User: How can a small helical binder cover a surface that mixes positive charges, hydrophobic side chains and exposed backbone groups? The target is an addiction module toxin of the HicA family, and the minibinder has 92 residues.

Target sequence: MKIYSSREMAKIIGADGWYLVSHNGTSHQQYKHPTKKGRVTIPHPRKELDPKTAKSILKQAGLS

Starting binder: MTDVEFSIRNLRVALEVEDPRELRGMAEDIRQMVVWALEEAEEEGGSERSERQMAALREFIRNFERVIRMPEEEFFREFRRMLADLLRRLEQ

The predicted pose of the binder on its target:
């Protein structure tokens, strides 16, 4: 079973064009895309993301 | 994409930020990104390019502790200088 880190996830969405932006008063990393709507949120950096969280991040990015 | 490539992209974006408060709100995330790039470079090691990148990344991290504590106007000036210097050295 593949367990993703926050680092791996950031690079995956980064490859799709998502980039860091300032927090909206949260402690999570926030990302925007030049042509896609919405934000992607990656929670506090972790070496092992819960699989549901990883799937949610990919869905937010439009990659699943 | 590598952590260095990810850093280069995001450093370019961060340098376009004109609001000091917005840049400070990004600072810790930028530091974490740089830490990831340093870890990647240390794993690869053994080349002149890799050693130059590690030196630049380490210098950024060292300076971060001092600069993050500065008042807003000093922080904005100094942190932007740090970002620009790192970007330039990573692209060499």
């Amino acid at each position: 079973m593949k367990i993703y880190s926050s680092r791996e996830m950031a690079k995956i969405i980064g490859a799709d064009g998502w980039y860091l932006v300032s927090h909206n008063g949260t402690s999570h990393q926030q990302y925007k895309h030049p042509t896609k709507k919405g934000r992607v949120t990656i929670p506090h950096p972790r070496k092992e993301l819960d699989p549901k969280t990883a799937k949610s991040i990919l869905k937010q990015a439009g990659l699943s | 994409m590598t952590d260095v490539e990810f850093s280069i992209r995001n450093l370019r974006v961060a340098l376009e930020v004109e609001d000091p408060r917005e840049l400070r709100g990004m600072a810790e995330d930028i530091r974490q990104m740089v830490v990831w790039a340093l870890e990647e470079a240390e794993e690869e090691g053994g080349s002149e390019r890799s050693e130059r990148q590690m030196a630049a990344l380490r210098e950024f991290i060292r300076n971060f502790e001092r600069v993050i504590r500065m008042p807003e106007e000093e922080f904005f000036r100094e942190f932007r200088r740090m970002l620009a210097d790192l970007l330039r050295r990573l692209e060499q």

Advisor: It has to bury greasy groups while finding partners for polar atoms that lose their water. All structures and binding outcomes here are computed predictions, not assay measurements.

The starting design uses two helices. Helix 1 runs from D3, beside target R7 and K11, to V13, against target Y19. Helix 2 lays M26 on target V21 and S22, rests W36 on target S6, R7, A10 and P45, and pairs E39 and E40 with target R7 and K11, respectively. Residues belong to the binder unless marked as the target's.

User: What happens with D3E and D29Q?

Advisor: The candidate ranks far lower, so the start remains the working design. D3 forms salt bridges with target R7 and K11, while D29 touches target L20 and hydrogen bonds to target H23. Both replacements are longer and one removes a charge, but the complex is too uncertain to show which matters.

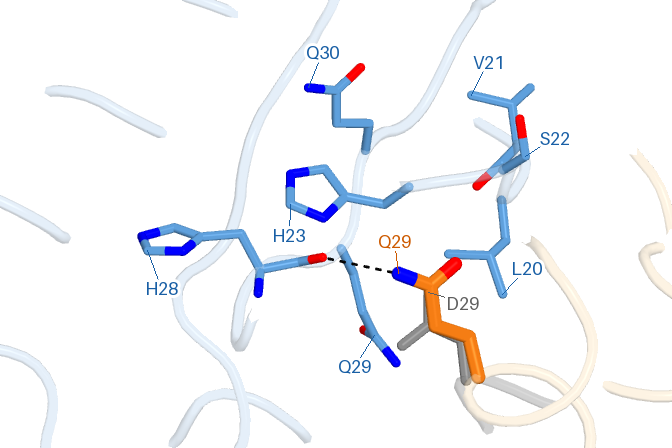
D29Q near target L20, H23 and Q29, with the old side chain gray, the new one orange and target residues blue. Throughout, dashed lines are the polar contacts of just the one model drawn; the text goes by what most predictions agree on, which may be fewer bonds.

User: And D3L with G25E?

Advisor: Predicted binding is much stronger, and this becomes the working design. L3 gives up both salt bridges but still lies against target R7 and K11, whose long carbon chains may suit leucine. Where G25 only grazes the surface, E25 hydrogen bonds to target S22 and, through its backbone, to target H23. R9 also gains a bond to the backbone of target W18. Either replacement could be responsible.

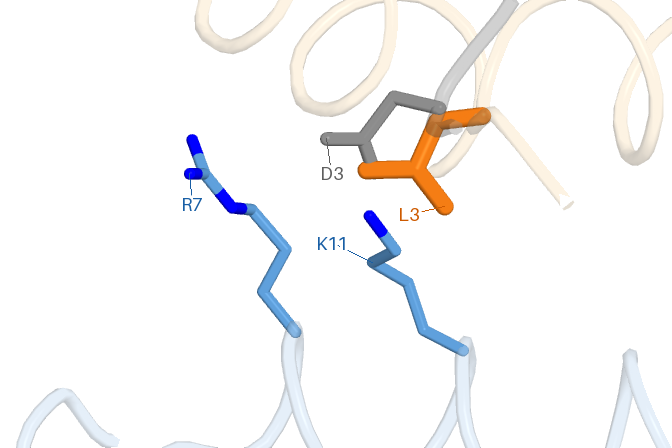
D3L beside target R7 and K11.

User: What about N10Q, M26R, D29N and M33F together?

Advisor: That is a far poorer predicted binder, with no reliable placement. In the working design, N10, D29 and M33 surround target L20, N10 bonds to its backbone, and M26 covers target V21 and S22. Added bulk and a positive charge may disrupt this largely hydrophobic patch.

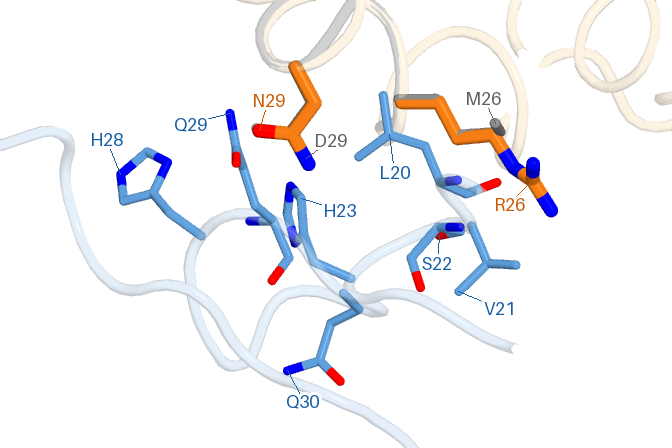
D29N and M26R laid onto the earlier design's pose, near target L20, V21, S22 and Q29.

User: How do Q32E and E40D fare?

Advisor: The modelled interface deteriorates sharply. E32 meets target P45 as Q32 does, and D40 bridges to target R7 as well as K11. However, N10 and M33 stop packing against target L20. An extra salt bridge evidently does not guarantee a better design.

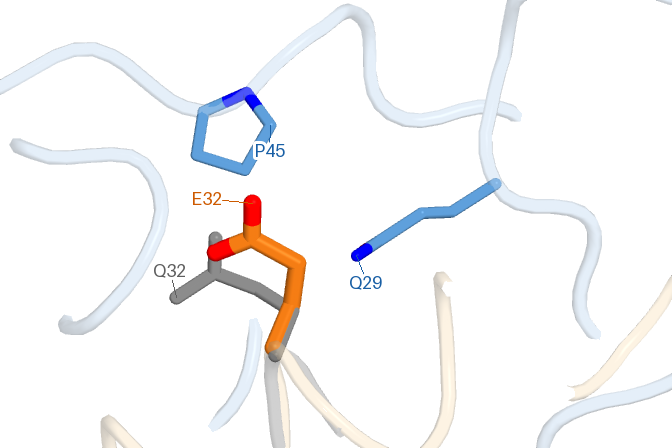
Q32E beside target Q29 and P45.

User: Suppose the replacements are M26I and E40T.

Advisor: This pair ranks much lower, and its position on the target is unresolved. Both new side chains branch close to the backbone, which helices tend to disfavor. Isoleucine may also fit target V21 and S22 less well than flexible methionine, and threonine cannot reproduce the salt bridge to target K11.

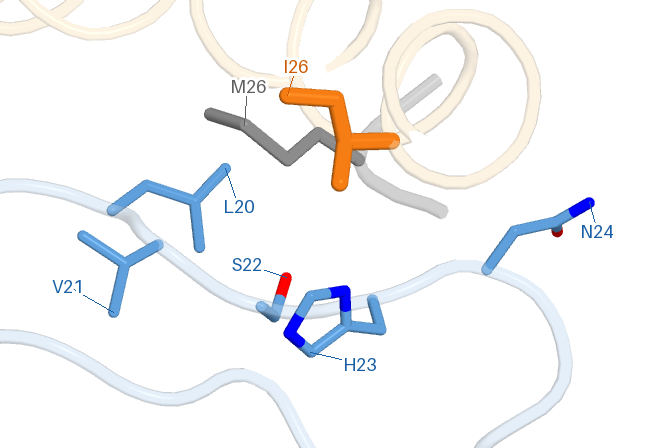
M26I near target L20, V21 and S22.

User: What comes of E25G, E28H, D29S and I30H?

Advisor: The modelled interface improves, and all four enter the working design. G25 loses the side-chain bond to target S22 but bonds backbone to backbone with target H23. H28 reaches target T26, whereas E28 has no stable partner. S29 keeps contact with target L20 while leaving target Q29, and H30 settles against that leucine, which I30 hardly reaches. F6 also adds target A10 and W18. Broader packing may explain the gain, though no replacement is isolated.

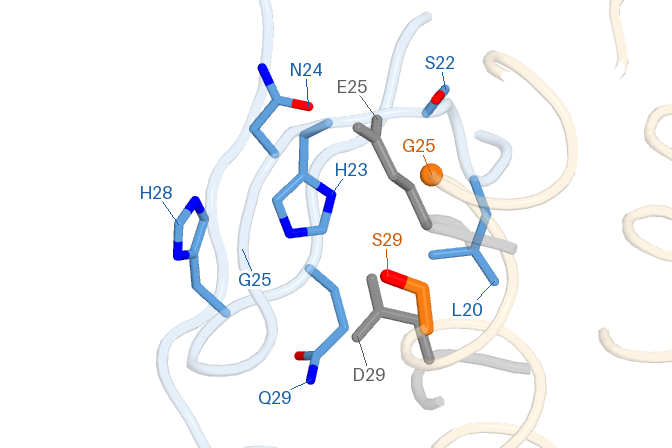
D29S and E25G near target L20, S22, H23 and Q29.

User: How about M1Q, L3D, R9Y and V13Y?

Advisor: Predicted binding is far weaker. Q1 bonds to the backbone of target A15 instead of contacting target K11 and G14. D3 recovers its salt bridges, and Y13 stays on target Y19. Y9 trades arginine's bonds to the backbone of target G14 and W18 for bonding to target G17. F6 also loses target W18 and Y31, suggesting that helix 1 sits less well.

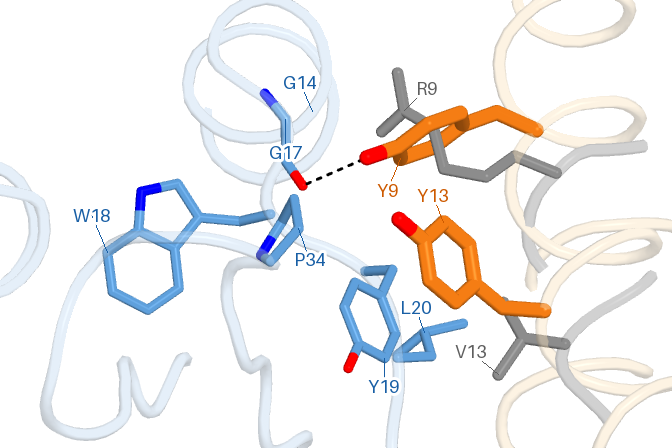
R9Y and V13Y near target G14, G17, W18 and Y19.

User: What do Q32R and E40L do?

Advisor: They are computed to be highly unfavorable, leaving no trustworthy bound arrangement. Q32 normally touches target P45, and E40 pairs with target K11. Adding a positive charge while removing a negative one plausibly works against this basic region.

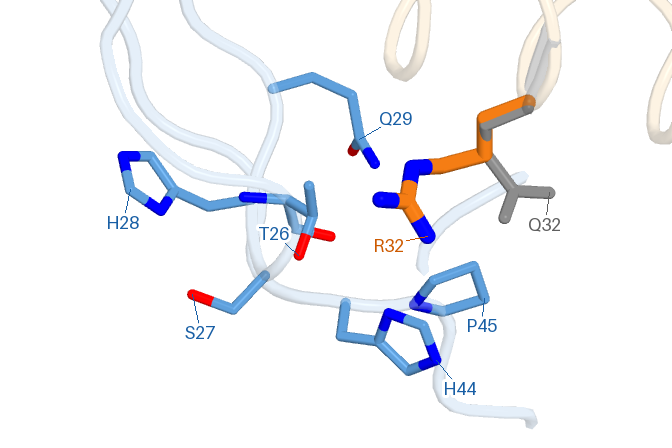
Q32R overlaid on the earlier design's pose, near target Q29, H44 and P45.

User: And F6L plus E43Q?

Advisor: The candidate ranks lower. F6 spans target A10, G14, W18 and Y31, whereas L6 reaches only target K11 and G14, missing both aromatic neighbors. Q43 reduces a salt bridge with target R7 to a hydrogen bond. Either loss could contribute.

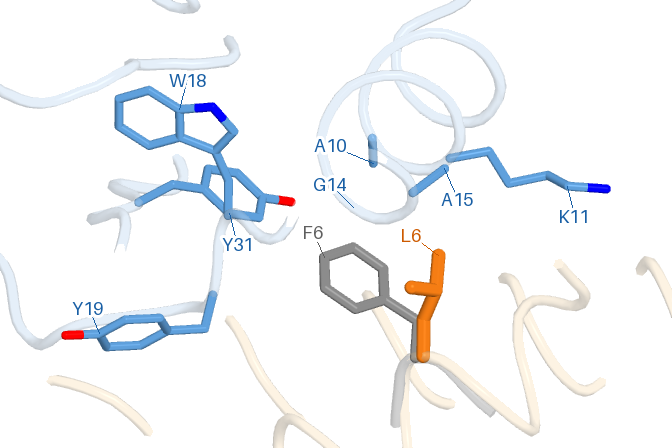
F6L among target A10, K11, G14, W18 and Y31.

User: Where does a candidate with L3V and R9Q land?

Advisor: It ranks far below the working design. V3 still touches target R7 and K11, but Q9 only brushes target G14, losing arginine's bonds to the target backbone. Glutamine may be too short to reach those carbonyls, although the valine's effect cannot be separated.

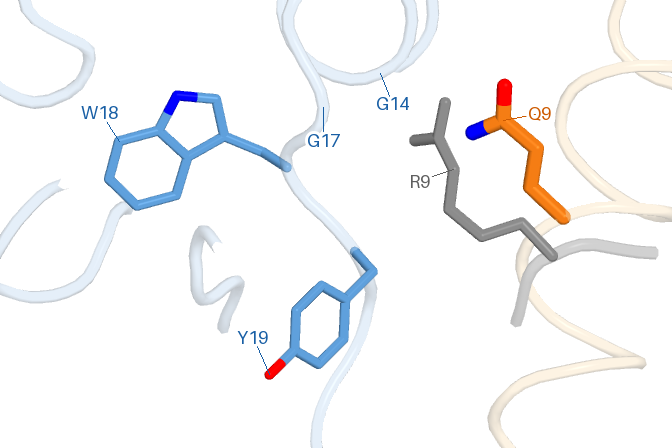
R9Q beside target G14, G17, W18 and Y19.

User: What about L3F with E40D?

Advisor: Predicted binding is essentially unchanged, so the working design stays. F3 adds target A10 to leucine's contacts, while F6 loses target A10 and W18. D40 pairs with target R7 in addition to K11, so gains and losses may cancel. This casts suspicion on Q32E in the earlier E40D candidate, but the surrounding sequences differ.

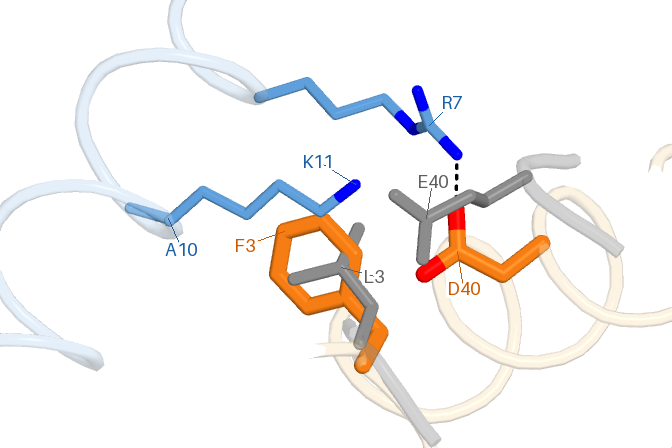
L3F and E40D near target R7, A10 and K11.

User: How does L3A with E39K compare?

Advisor: It is a much poorer predicted binder and cannot be placed with confidence. Alanine offers little of leucine's surface to target R7 and K11. Lysine puts a positive charge where E39 pairs with target R7, probably turning attraction into repulsion.

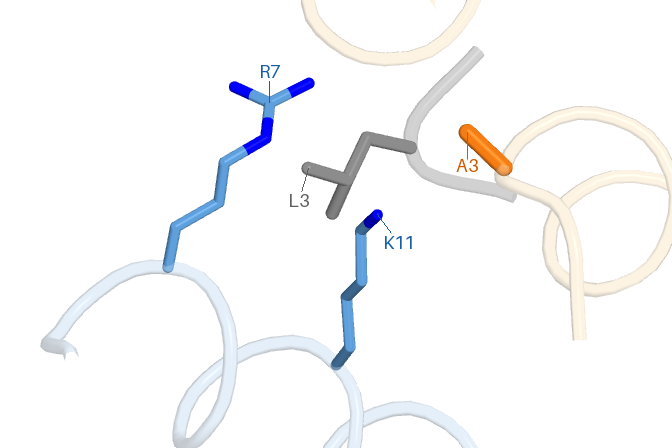
L3A beside target R7 and K11.

User: Consider R9Y, V13N, G25M and E40G.

Advisor: The modelled interface deteriorates greatly. Y9 again bonds to target G17 instead of G14 and W18, and N13 puts a polar group in valine's place on target Y19. M25 touches target H23 without glycine's backbone bond, and G40 loses the salt bridge to target K11. A new bond from S29 to target H23 apparently cannot compensate.

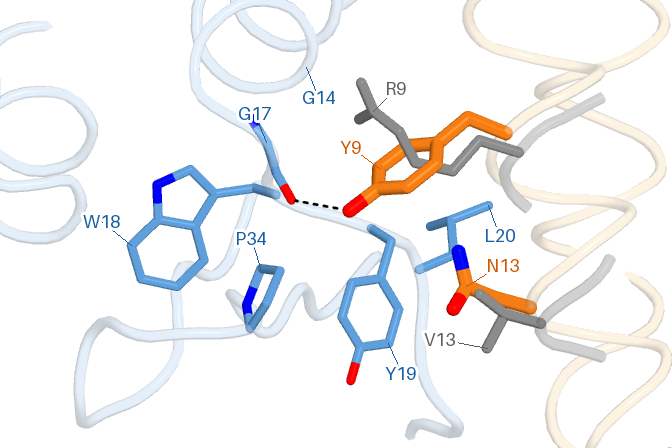
R9Y and V13N near target G14, G17, W18 and Y19.

User: What follows from Q32K and M33T?

Advisor: Much weaker predicted binding. The new residues keep the old partners, target P45 and L20 respectively, so their own contacts explain little. Elsewhere, F6 loses target A10 and W18, and G25 loses its bond to target H23, which may reflect a shift across the interface.

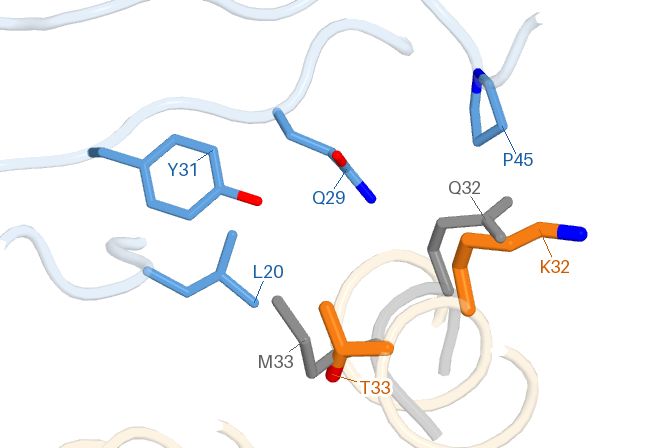
Q32K and M33T near target L20, Q29, Y31 and P45.

User: And R9H with W36H?

Advisor: This combination is computed to be very unfavorable, with no dependable geometry. Histidine is shorter than arginine and smaller than tryptophan. It probably neither reaches the backbone of target G14 and W18 from position 9 nor covers target S6, R7, A10 and P45 from position 36.

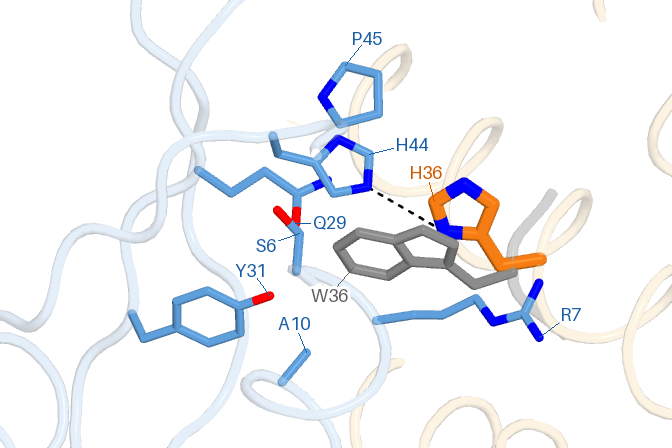
W36H among target S6, R7, A10 and P45.

User: What about P20A and Q32N?

Advisor: The candidate is a better predicted binder and becomes the working design. Neither proline nor alanine at position 20 makes lasting target contact, and N32 only skims target Q29 and P45, where Q32 rests against that proline. The contacts therefore do not explain the gain. A subtle adjustment of helix 2 by either replacement is possible.

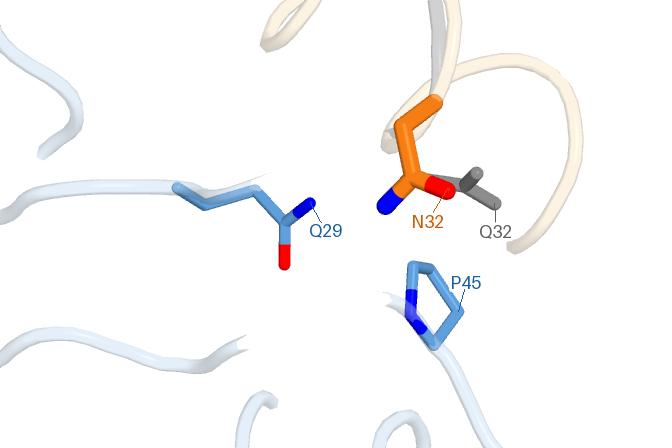
Q32N beside target Q29 and P45.

User: How do N10G, E22D, W36F and E43P fare?

Advisor: Together they rank far lower, and the binding mode is uncertain. Glycine removes the side chain that bonds to target L20, and D22 shortens a residue whose backbone bonds to target S22. Phenylalanine offers less surface than W36. Proline removes a salt bridge to target R7 and may distort the helix.

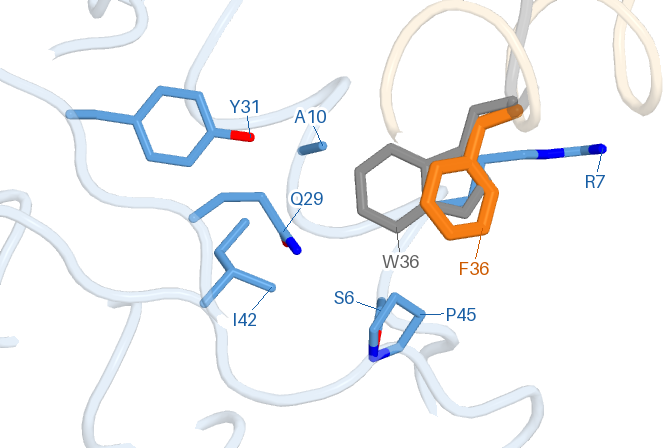
W36F placed on the earlier design's pose, near target S6, R7, A10 and P45.

User: What is the effect of V13Y and M33F?

Advisor: Predicted binding weakens greatly. Y13 retains target Y19, and F33 retains target L20 and Y31. Yet the backbones of E22 and G25 lose their bonds to target S22 and H23. The larger rings may push helix 2 away from that loop.

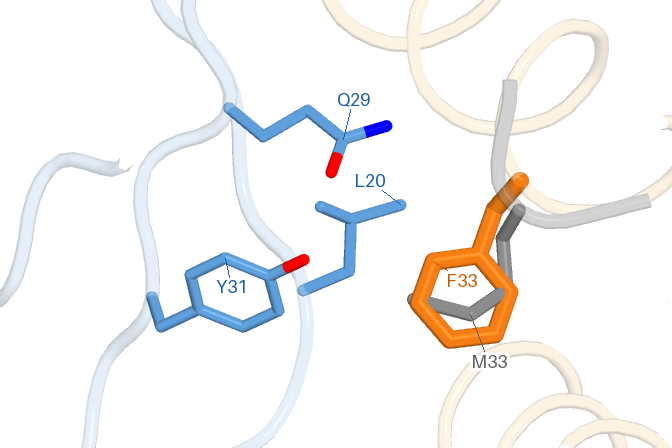
M33F near target L20, Q29 and Y31.

User: And E39G with E40I?

Advisor: That candidate ranks much lower, with no credible docked structure. Both acids that pair with target R7 and K11 from these positions disappear, which probably spoils the charge match. Glycine may also loosen the helix.

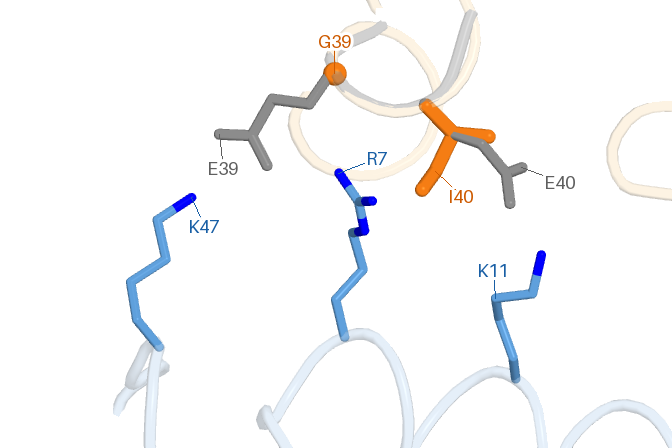
E40I and E39G superimposed on the earlier design's pose, near target R7, K11 and K47.

User: Which design comes out best overall?

Advisor: It carries D3L, P20A, E28H, D29S, I30H and Q32N, with position 25 back at glycine. It ranks far higher than the start, and its interface is confidently predicted.

Final binder: MTLVEFSIRNLRVALEVEDARELRGMAHSHRNMVVWALEEAEEEGGSERSERQMAALREFIRNFERVIRMPEEEFFREFRRMLADLLRRLEQ

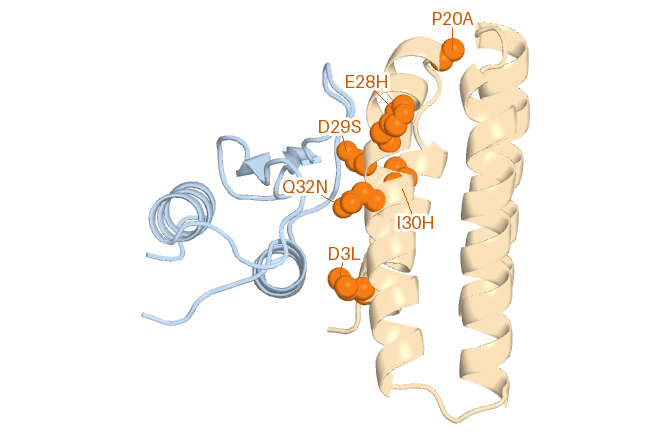
The final complex, with the target pale blue, the binder pale orange and side chains that differ from the start as orange spheres.

User: So what does this target want from a binder?

Advisor: Every candidate combines replacements, so individual preferences are inferences. Around target R7 and K11, the predictions favor acids at binder positions 39, 40 and 43, together with a sizeable hydrophobic residue at 3. Leucine serves there, and phenylalanine is tolerated alongside D40. The aromatic rings of F6 and W36 cover the neighboring surface.

Along the target's loops, they favor hydrogen bonds involving backbone: R9 with target G14 and W18, N10 with target L20, E22 with target S22, and G25 with target H23. Small S29, H30 and flexible M33 enclose target L20, while M26 covers target V21 and compact V13 meets target Y19. A neutral amide suits position 32.

The predictions discourage combinations that remove the acids, charge position 32, replace R9, shrink F6 or W36, or put aromatic rings at 13 or 33. A replacement that keeps or adds a local contact still has to be judged by what happens across the rest of the interface.